# Side-chain substitutions in a minibinder against a bacterial DUF4391 domain-containing protein

The site on this bacterial DUF4391 domain-containing protein poses a mixed chemical problem. Aromatic rings and exposed backbone groups lie among lysines, glutamines and an arginine, so a binder must cover nonpolar surface while compensating polar groups for the water they lose. The 94-residue minibinder examined here meets the site with its second and third helices. All structures are computed, and every verdict on binding is a prediction from a modeled interface, not a measurement.

Target sequence: MAVKTFNLPQKAFVNKFIPKSKFFEKAKVNSKIQQEFTDAIVRITWAYKLAENTINISGTDSMEELQIFNMQLKQKEIPKNVLKVIDKAIPSAILYTFEFENNFAYGITTKENAEQRYFFSDWNKELNFDFTGNTIEHIYQKIIKLFIQDKAGITIKNESFETILEKERQLANLEREIASLQNKIRTEKQFNKQVAYNKILRNKLKEKEFLKK

Starting binder: VDWYALRESLTPEQRRALRRYMRQVYRQMMQSYRDSLREIREAMREARRMGRQGDRKLAREEMRELRLQYRQVKQERREVVRAYREISRILFGD

The two are predicted to dock like this:
């Protein structure tokens, strides 16, 4: 069982097993959530610590460290409820690597809103993470931009991080609205309502393409 | 990897630097394994306490998983020790 390796200084390498119970104490989880950990997770390893003393890149007040956790899974399914518990228990940002047999994926969460948003790669799609930058927060922002570019098909320009996040947020909301409309059209029996929903849908699809460019 | 070819490509200074680096990496990995085994033993004690306090089914399941992980970590450590000894012998005559 091999942990994903990254081109990072040896000081950043941790390679420490983390018992599932460490997260239960900090997050005060019930037995249902404990069972979800058992059903989903083979092993959690703290693979890397990115901090000033490990990679010689300064932190900021908002982000001093970035952790890399390796998650060995029991199924080819990312256990989002488990990740919510882990991220609640750990104050620093976490880049996740997921493994199931010969399959791999990546994940990361934002720390910018009341409800954490998650970004996941497709299974077996390599991402080339760049662990350089002026600050740990800058590295984190570049990683999130890479996930956004990979998943959403948004062209990344010389835009600020906040602008890129807002653009992705708008696109995600728009995609939910489109899916809702498509379901309404599929189940609607009244002709005049179907025509109205289709007109709204076409406008939403145009808006989506404009937002992606 | 051809370790004998690598050995022949190194200057004496490069060989000494590589030896120091490999020892540092090895020591760090051994410390990580010690820390991991300590954490697993502590988690086993916590699972026993949980079982005494009422949730015996979940505690038995957790204990089974922890015993498996303990054996796997020890196996990984043994493989690293074996690899380090073999590579060190080839590269440095240790």

## 1. Val25 to Phe, Glu65 to His and Glu76 to Ala

With these substitutions in place, the binder is predicted to bind far worse than the starting design. Originally, Val25 rests against target Gln10, while Glu65 and Glu76 form salt bridges with target Lys74 and Arg43. The candidate cannot be placed reliably, and either lost charge pairing or added bulk could be responsible.

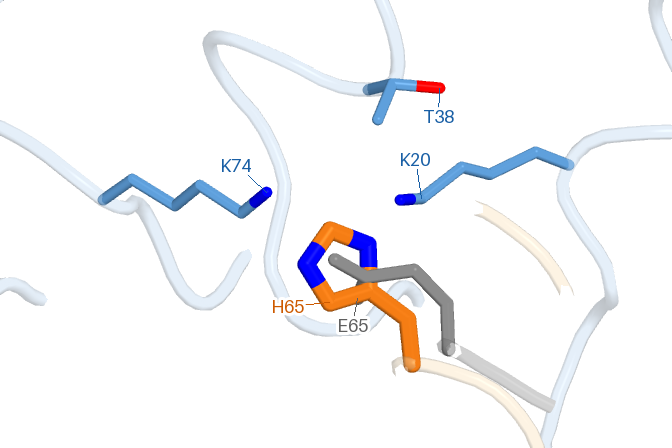
Glu65 to His near target Lys20, Thr38 and Lys74, with the old side chain gray, the new one orange and target residues blue. Throughout, dashed lines are the polar contacts of just the one model drawn; only those that persist from model to model count as bonds in the text.

## 2. Glu65 to Asp

This substitution in helix 3 favors predicted binding, and the candidate becomes the current lead. Glu65 pairs with target Lys74, whereas Asp65 pairs with Lys20 as well. Binder Glu62 also engages target Lys20 and Thr38, although binder Glu39 loses target Lys16. The shorter acid apparently fits better between the lysines.

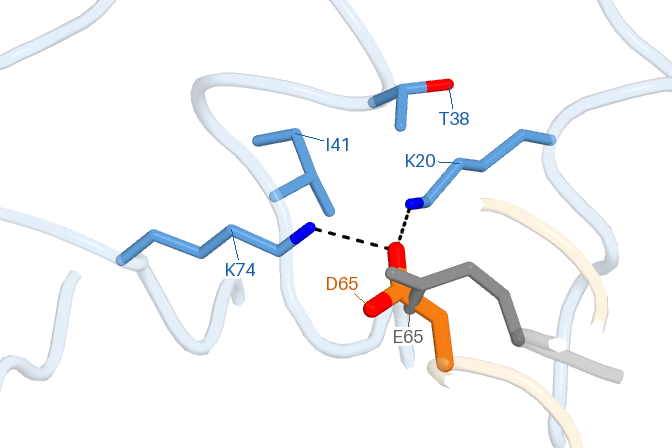
Glu65 to Asp near target Lys20, Thr38, Ile41 and Lys74.

## 3. Leu58 to Glu

The predicted consequence is greatly weakened binding. In the current lead, Leu58 of helix 3 lies against target Gln35 and Thr38; with glutamate, no dependable binding arrangement emerges. A charge is probably costly where leucine covered uncharged surface.

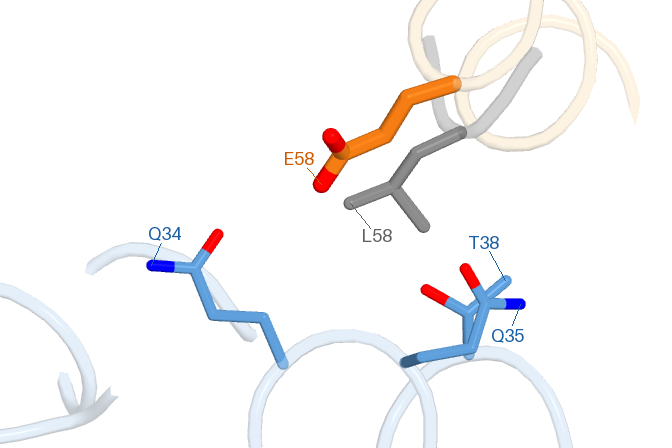
Leu58 to Glu near target Gln34, Gln35 and Thr38.

## 4. Leu58 to Asn

Following this substitution, the binder is expected to bind more weakly. Asn58 only grazes target Gln35, and both it and binder Glu62 lose target Thr38. Since a neutral amide also falls short, leucine's nonpolar bulk appears to matter.

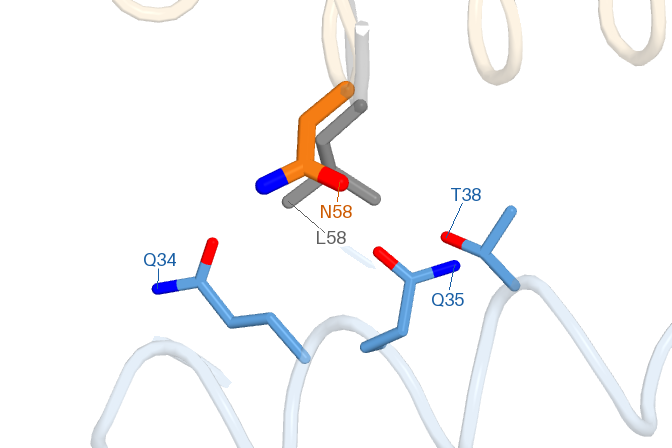
Leu58 to Asn near target Gln34, Gln35 and Thr38.

## 5. Asp55 to His

Built from the current lead, this candidate is predicted to be neither stronger nor weaker, and is set aside. Neither residue makes lasting contact with the target from this loop position.

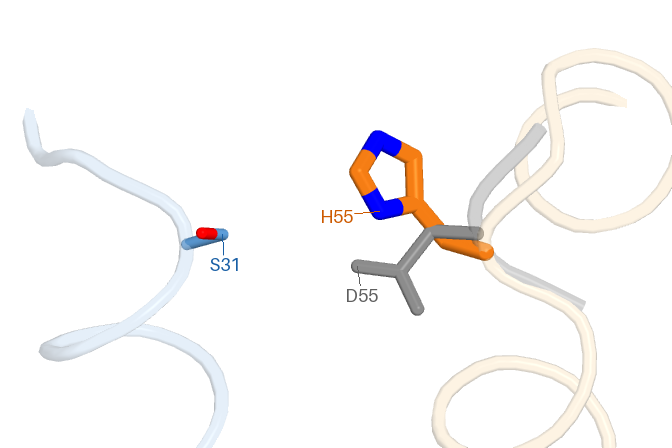
Asp55 to His, shown with target Ser31.

## 6. Gln69 to Asp

Owing to this substitution, the modeled interaction is severely undermined. Gln69 in helix 3 lies against target Phe17 and Arg43 and hydrogen-bonds to the backbone of target Val42. Aspartate keeps only the Phe17 contact, likely leaving a poorly compensated charge beside the ring.

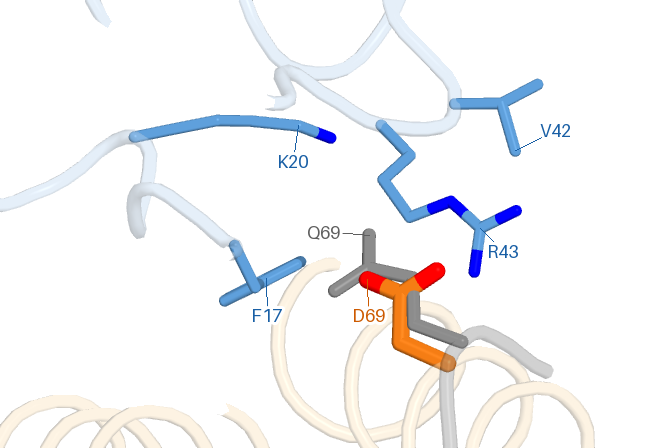
Gln69 to Asp near target Phe17, Lys20, Val42 and Arg43.

## 7. Asp35 to Ser, Ile40 to Val and Glu76 to Met

With these in place, predicted binding is worse. Position 35 still brushes target Lys16 and position 40 still meets target Phe17, but Met76 gives up the salt bridge to target Arg43. That loss is a plausible cause, though it is not tested alone.

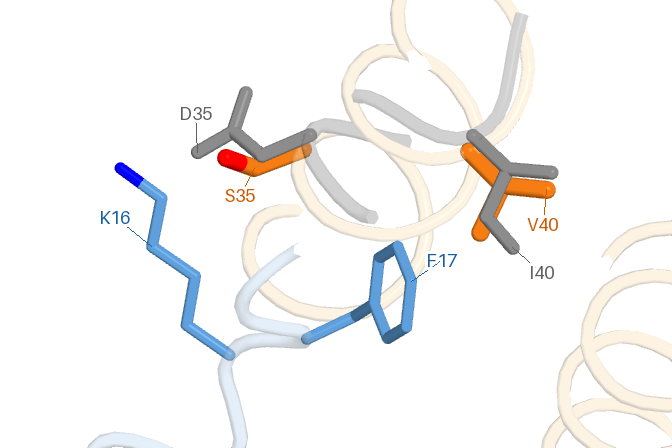
Ile40 to Val and Asp35 to Ser near target Lys16 and Phe17.

## 8. Tyr70 to Arg

This helix 3 substitution favors computed binding and joins Asp65 in the current lead. Neither side chain touches the target consistently. Binder Ser32 shifts its hydrogen bond from the target's Val14 backbone to Asn15, but the contacts do not explain the gain.

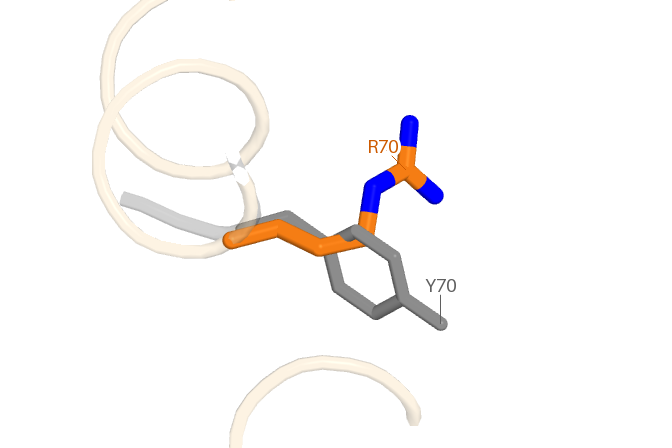
Tyr70 to Arg, with no target residue close enough to draw.

## 9. Val25 to Ala, Glu39 to Asp and Gln69 to Val

The predicted consequence is greatly strengthened binding, and all three are carried forward. Ala25 keeps the contact with target Gln10, which binder Tyr21 now joins. Binder Asp39 settles against target Phe17, which glutamate only skimmed. Val69 trades a backbone hydrogen bond for packing against target Val42, while retaining Phe17 and Arg43. A compact nonpolar group may suit that patch, but this candidate alone cannot apportion credit.

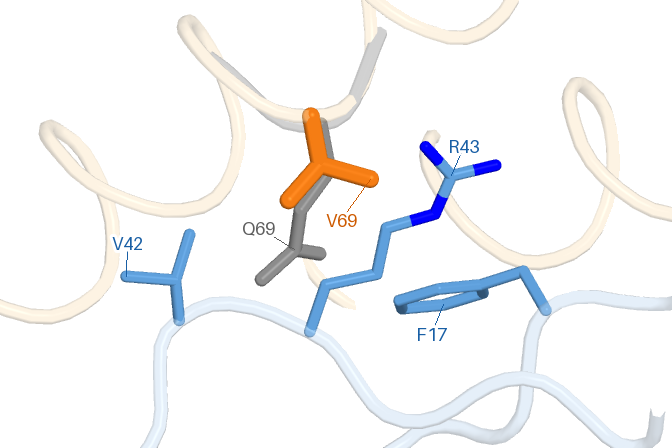
Gln69 to Val near target Phe17, Val42 and Arg43.

## 10. Glu61 to Phe

Following this substitution, the binder is expected to bind about as strongly as before, and Glu61 stays. Phenylalanine keeps the contact with target Thr38 but loses the hydrogen bond to target Gln35. Relief of repulsion from target Asp39 may offset that loss.

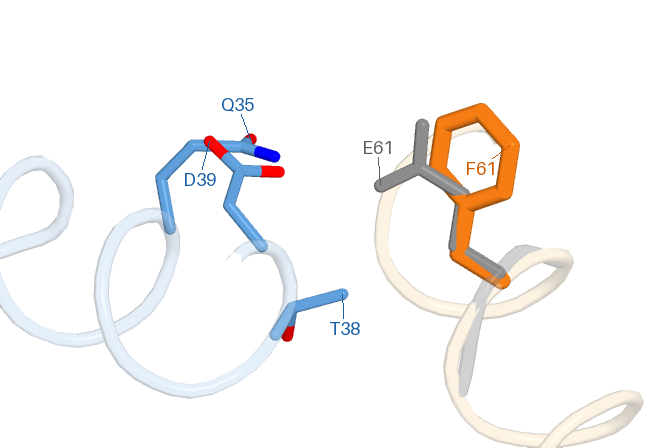
Glu61 to Phe near target Gln35, Thr38 and Asp39.

## 11. Ser36 to Gln, Val69 to Asn and Gln72 to Glu

Compared with the current lead, this candidate is the weaker predicted binder. Gln36 hydrogen-bonds to target Asn15 in place of the Phe17 backbone, and Asn69 loses target Val42. Binder Glu72 turns a hydrogen bond with target Arg43 into a salt bridge, which apparently does not compensate.

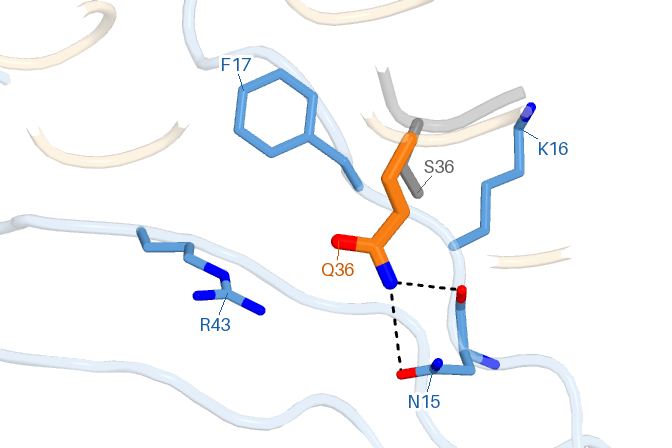
Ser36 to Gln near target Asn15, Lys16, Phe17 and Arg43.

## 12. Glu62 to Thr, Asp65 to Leu and Glu76 to Arg

These substitutions severely undermine the modeled interaction, leaving no trustworthy placement. In the current lead, Glu62 pairs with target Lys20, Asp65 with target Lys20 and Lys74, and Glu76 with target Arg43. Removing these acids, with a charge reversal at 76, probably spoils the electrostatic match of helix 3.

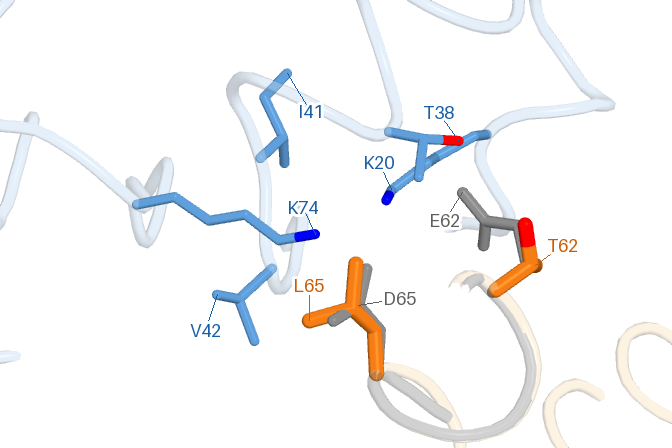
Asp65 to Leu and Glu62 to Thr, laid onto the earlier design's pose near target Lys20, Thr38 and Lys74.

## 13. Met29 to Val, Ser32 to Gln and Val69 to Asp

With these in place, predicted binding is far worse, and the binder's position is uncertain. Previously, Met29 covers target Phe13, Ser32 bonds to the target's Val14 backbone, and Val69 meets target Phe17, Val42 and Arg43. Candidate 6 makes Asp69 a suspect, without clearing the others.

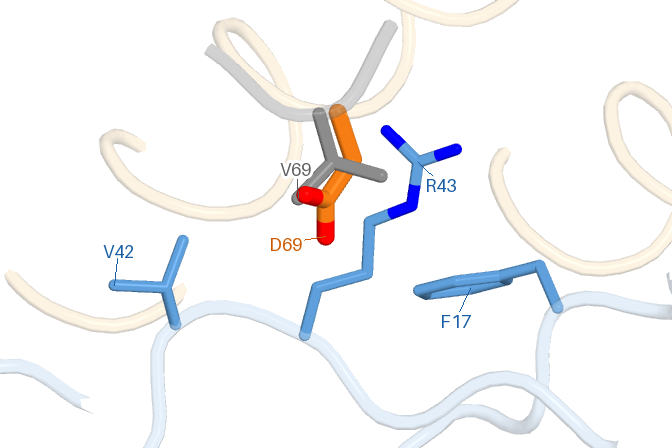
Val69 to Asp near target Phe17, Val42 and Arg43.

## 14. Ser32 to Trp, Asp35 to Trp and Asp39 to Leu

Together, these helix 2 substitutions disfavor predicted binding. Trp32 spreads over target Phe13, Val14 and Asn15 but forfeits serine's backbone hydrogen bond. Trp35 loses the salt bridge to target Lys16, and Leu39 contacts that lysine instead of target Phe17. Bulk seems a poor replacement for these polar contacts.

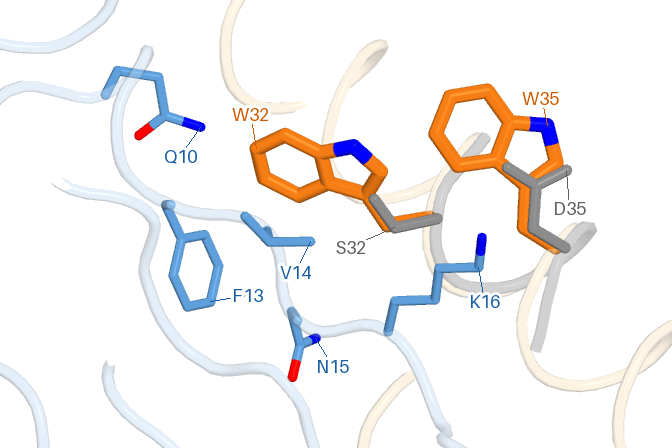
Ser32 to Trp and Asp35 to Trp near target Phe13, Val14, Asn15 and Lys16.

## 15. Val69 to Asp

The computed consequence of this substitution alone is much weaker binding. Asp69 keeps target Phe17 and gains a salt bridge to target Arg43, but loses valine's packing against Val42 and Arg43. The ion pair probably cannot repay the lost packing and the cost of dehydrating a carboxylate.

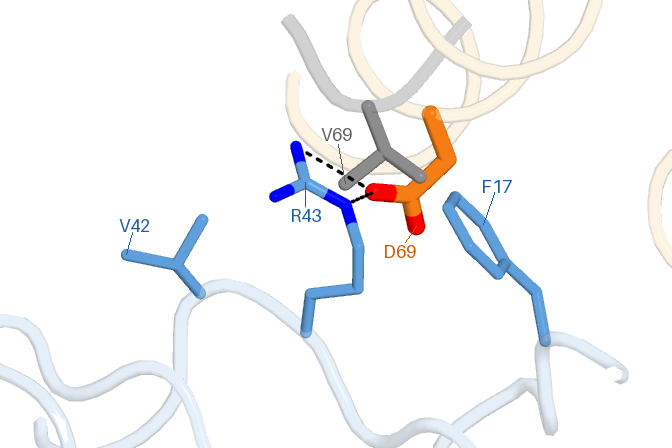
Val69 to Asp beside target Phe17, Val42 and Arg43.

## 16. Asp39 to Phe

Following this substitution, predicted binding is about as strong as before, and the current lead stands. Phe39 keeps the contact with target Phe17 and adds Pro19, so extra contact here brings no evident benefit.

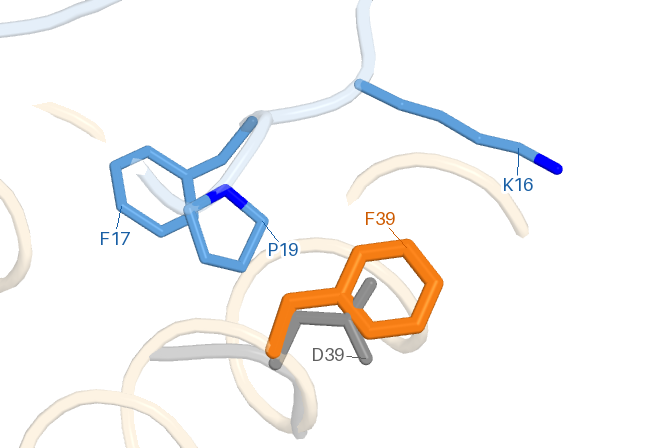
Binder Asp39 to Phe near target Lys16, Phe17 and Pro19.

## 17. Ala17 to Glu, Ala25 to Val and Asp39 to Glu

This candidate is predicted to be neither stronger nor weaker than the current lead, which is retained. Binder position 17 remains without stable target contact, while positions 25 and 39 still meet target Gln10 and Phe17, respectively. Because both revert to their starting residues at little apparent cost, Val69 is the likeliest source of the gain in candidate 9.

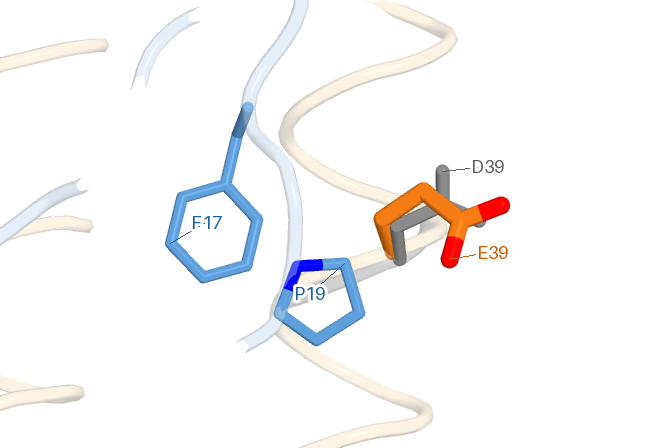
Binder Asp39 to Glu near target Phe17 and Pro19.

## 18. Tyr21 to Asn, Val69 to Glu and Val73 to Lys

Owing to these substitutions, the modeled interaction is greatly undermined. Asn21 loses target Gln10, and Lys73 brushes target Asn15 and Phe17 where valine brushed Arg43. Glu69 forms a salt bridge with target Arg43 but loses Val42. This echoes aspartate at the same position, although the other substitutions may contribute.

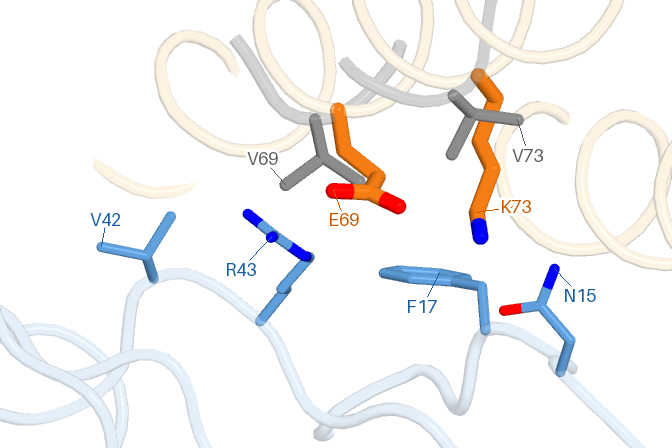
Val69 to Glu and Val73 to Lys near target Asn15, Phe17, Val42 and Arg43.

## What the target asks of a binder

Candidate 9 is the best design overall, with far stronger predicted binding than the start. It carries Val25 to Ala, Glu39 to Asp, Glu65 to Asp, Gln69 to Val and Tyr70 to Arg.

Final binder: VDWYALRESLTPEQRRALRRYMRQAYRQMMQSYRDSLRDIREAMREARRMGRQGDRKLAREEMRDLRLVRRQVKQERREVVRAYREISRILFGD

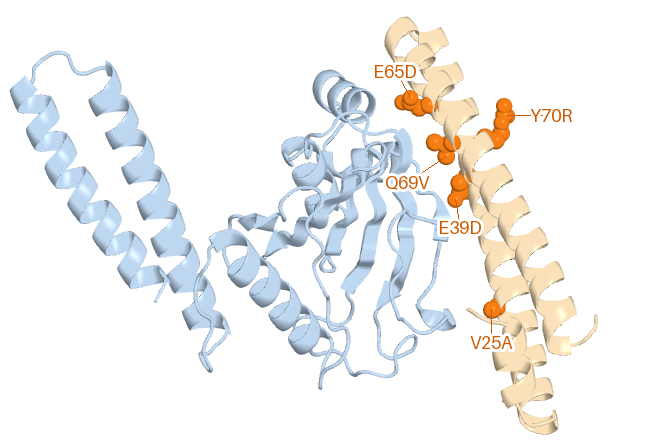
The final complex, with the target pale blue, the binder pale orange and side chains that differ from the start as orange spheres.

On helix 3, the predictions favor nonpolar contacts interspersed with acids. Valine at binder position 69 fits against target Phe17, Val42 and Arg43, and leucine at 58 covers target Gln35 and Thr38. Acids at 62, 65 and 76 meet target Lys20, Lys74 and Arg43, with aspartate preferred to glutamate at 65. Arginine is favored over tyrosine at 70 for reasons that remain unclear.

On helix 2, the favored design hydrogen-bonds to the target backbone through Gln28, Ser32 and Ser36, covers target Phe13 with Met29, and pairs Asp35 with target Lys16, although none of these is tested alone. Binder positions 39, 55 and 61 tolerate the single substitutions tried. The predictions argue against an acid at 69, even one that forms a salt bridge, and against polar replacements at 58. On the less direct evidence of combined substitutions, they also discourage enlarging the serines at 32 and 36 or removing the salt-bridging acids of helix 3.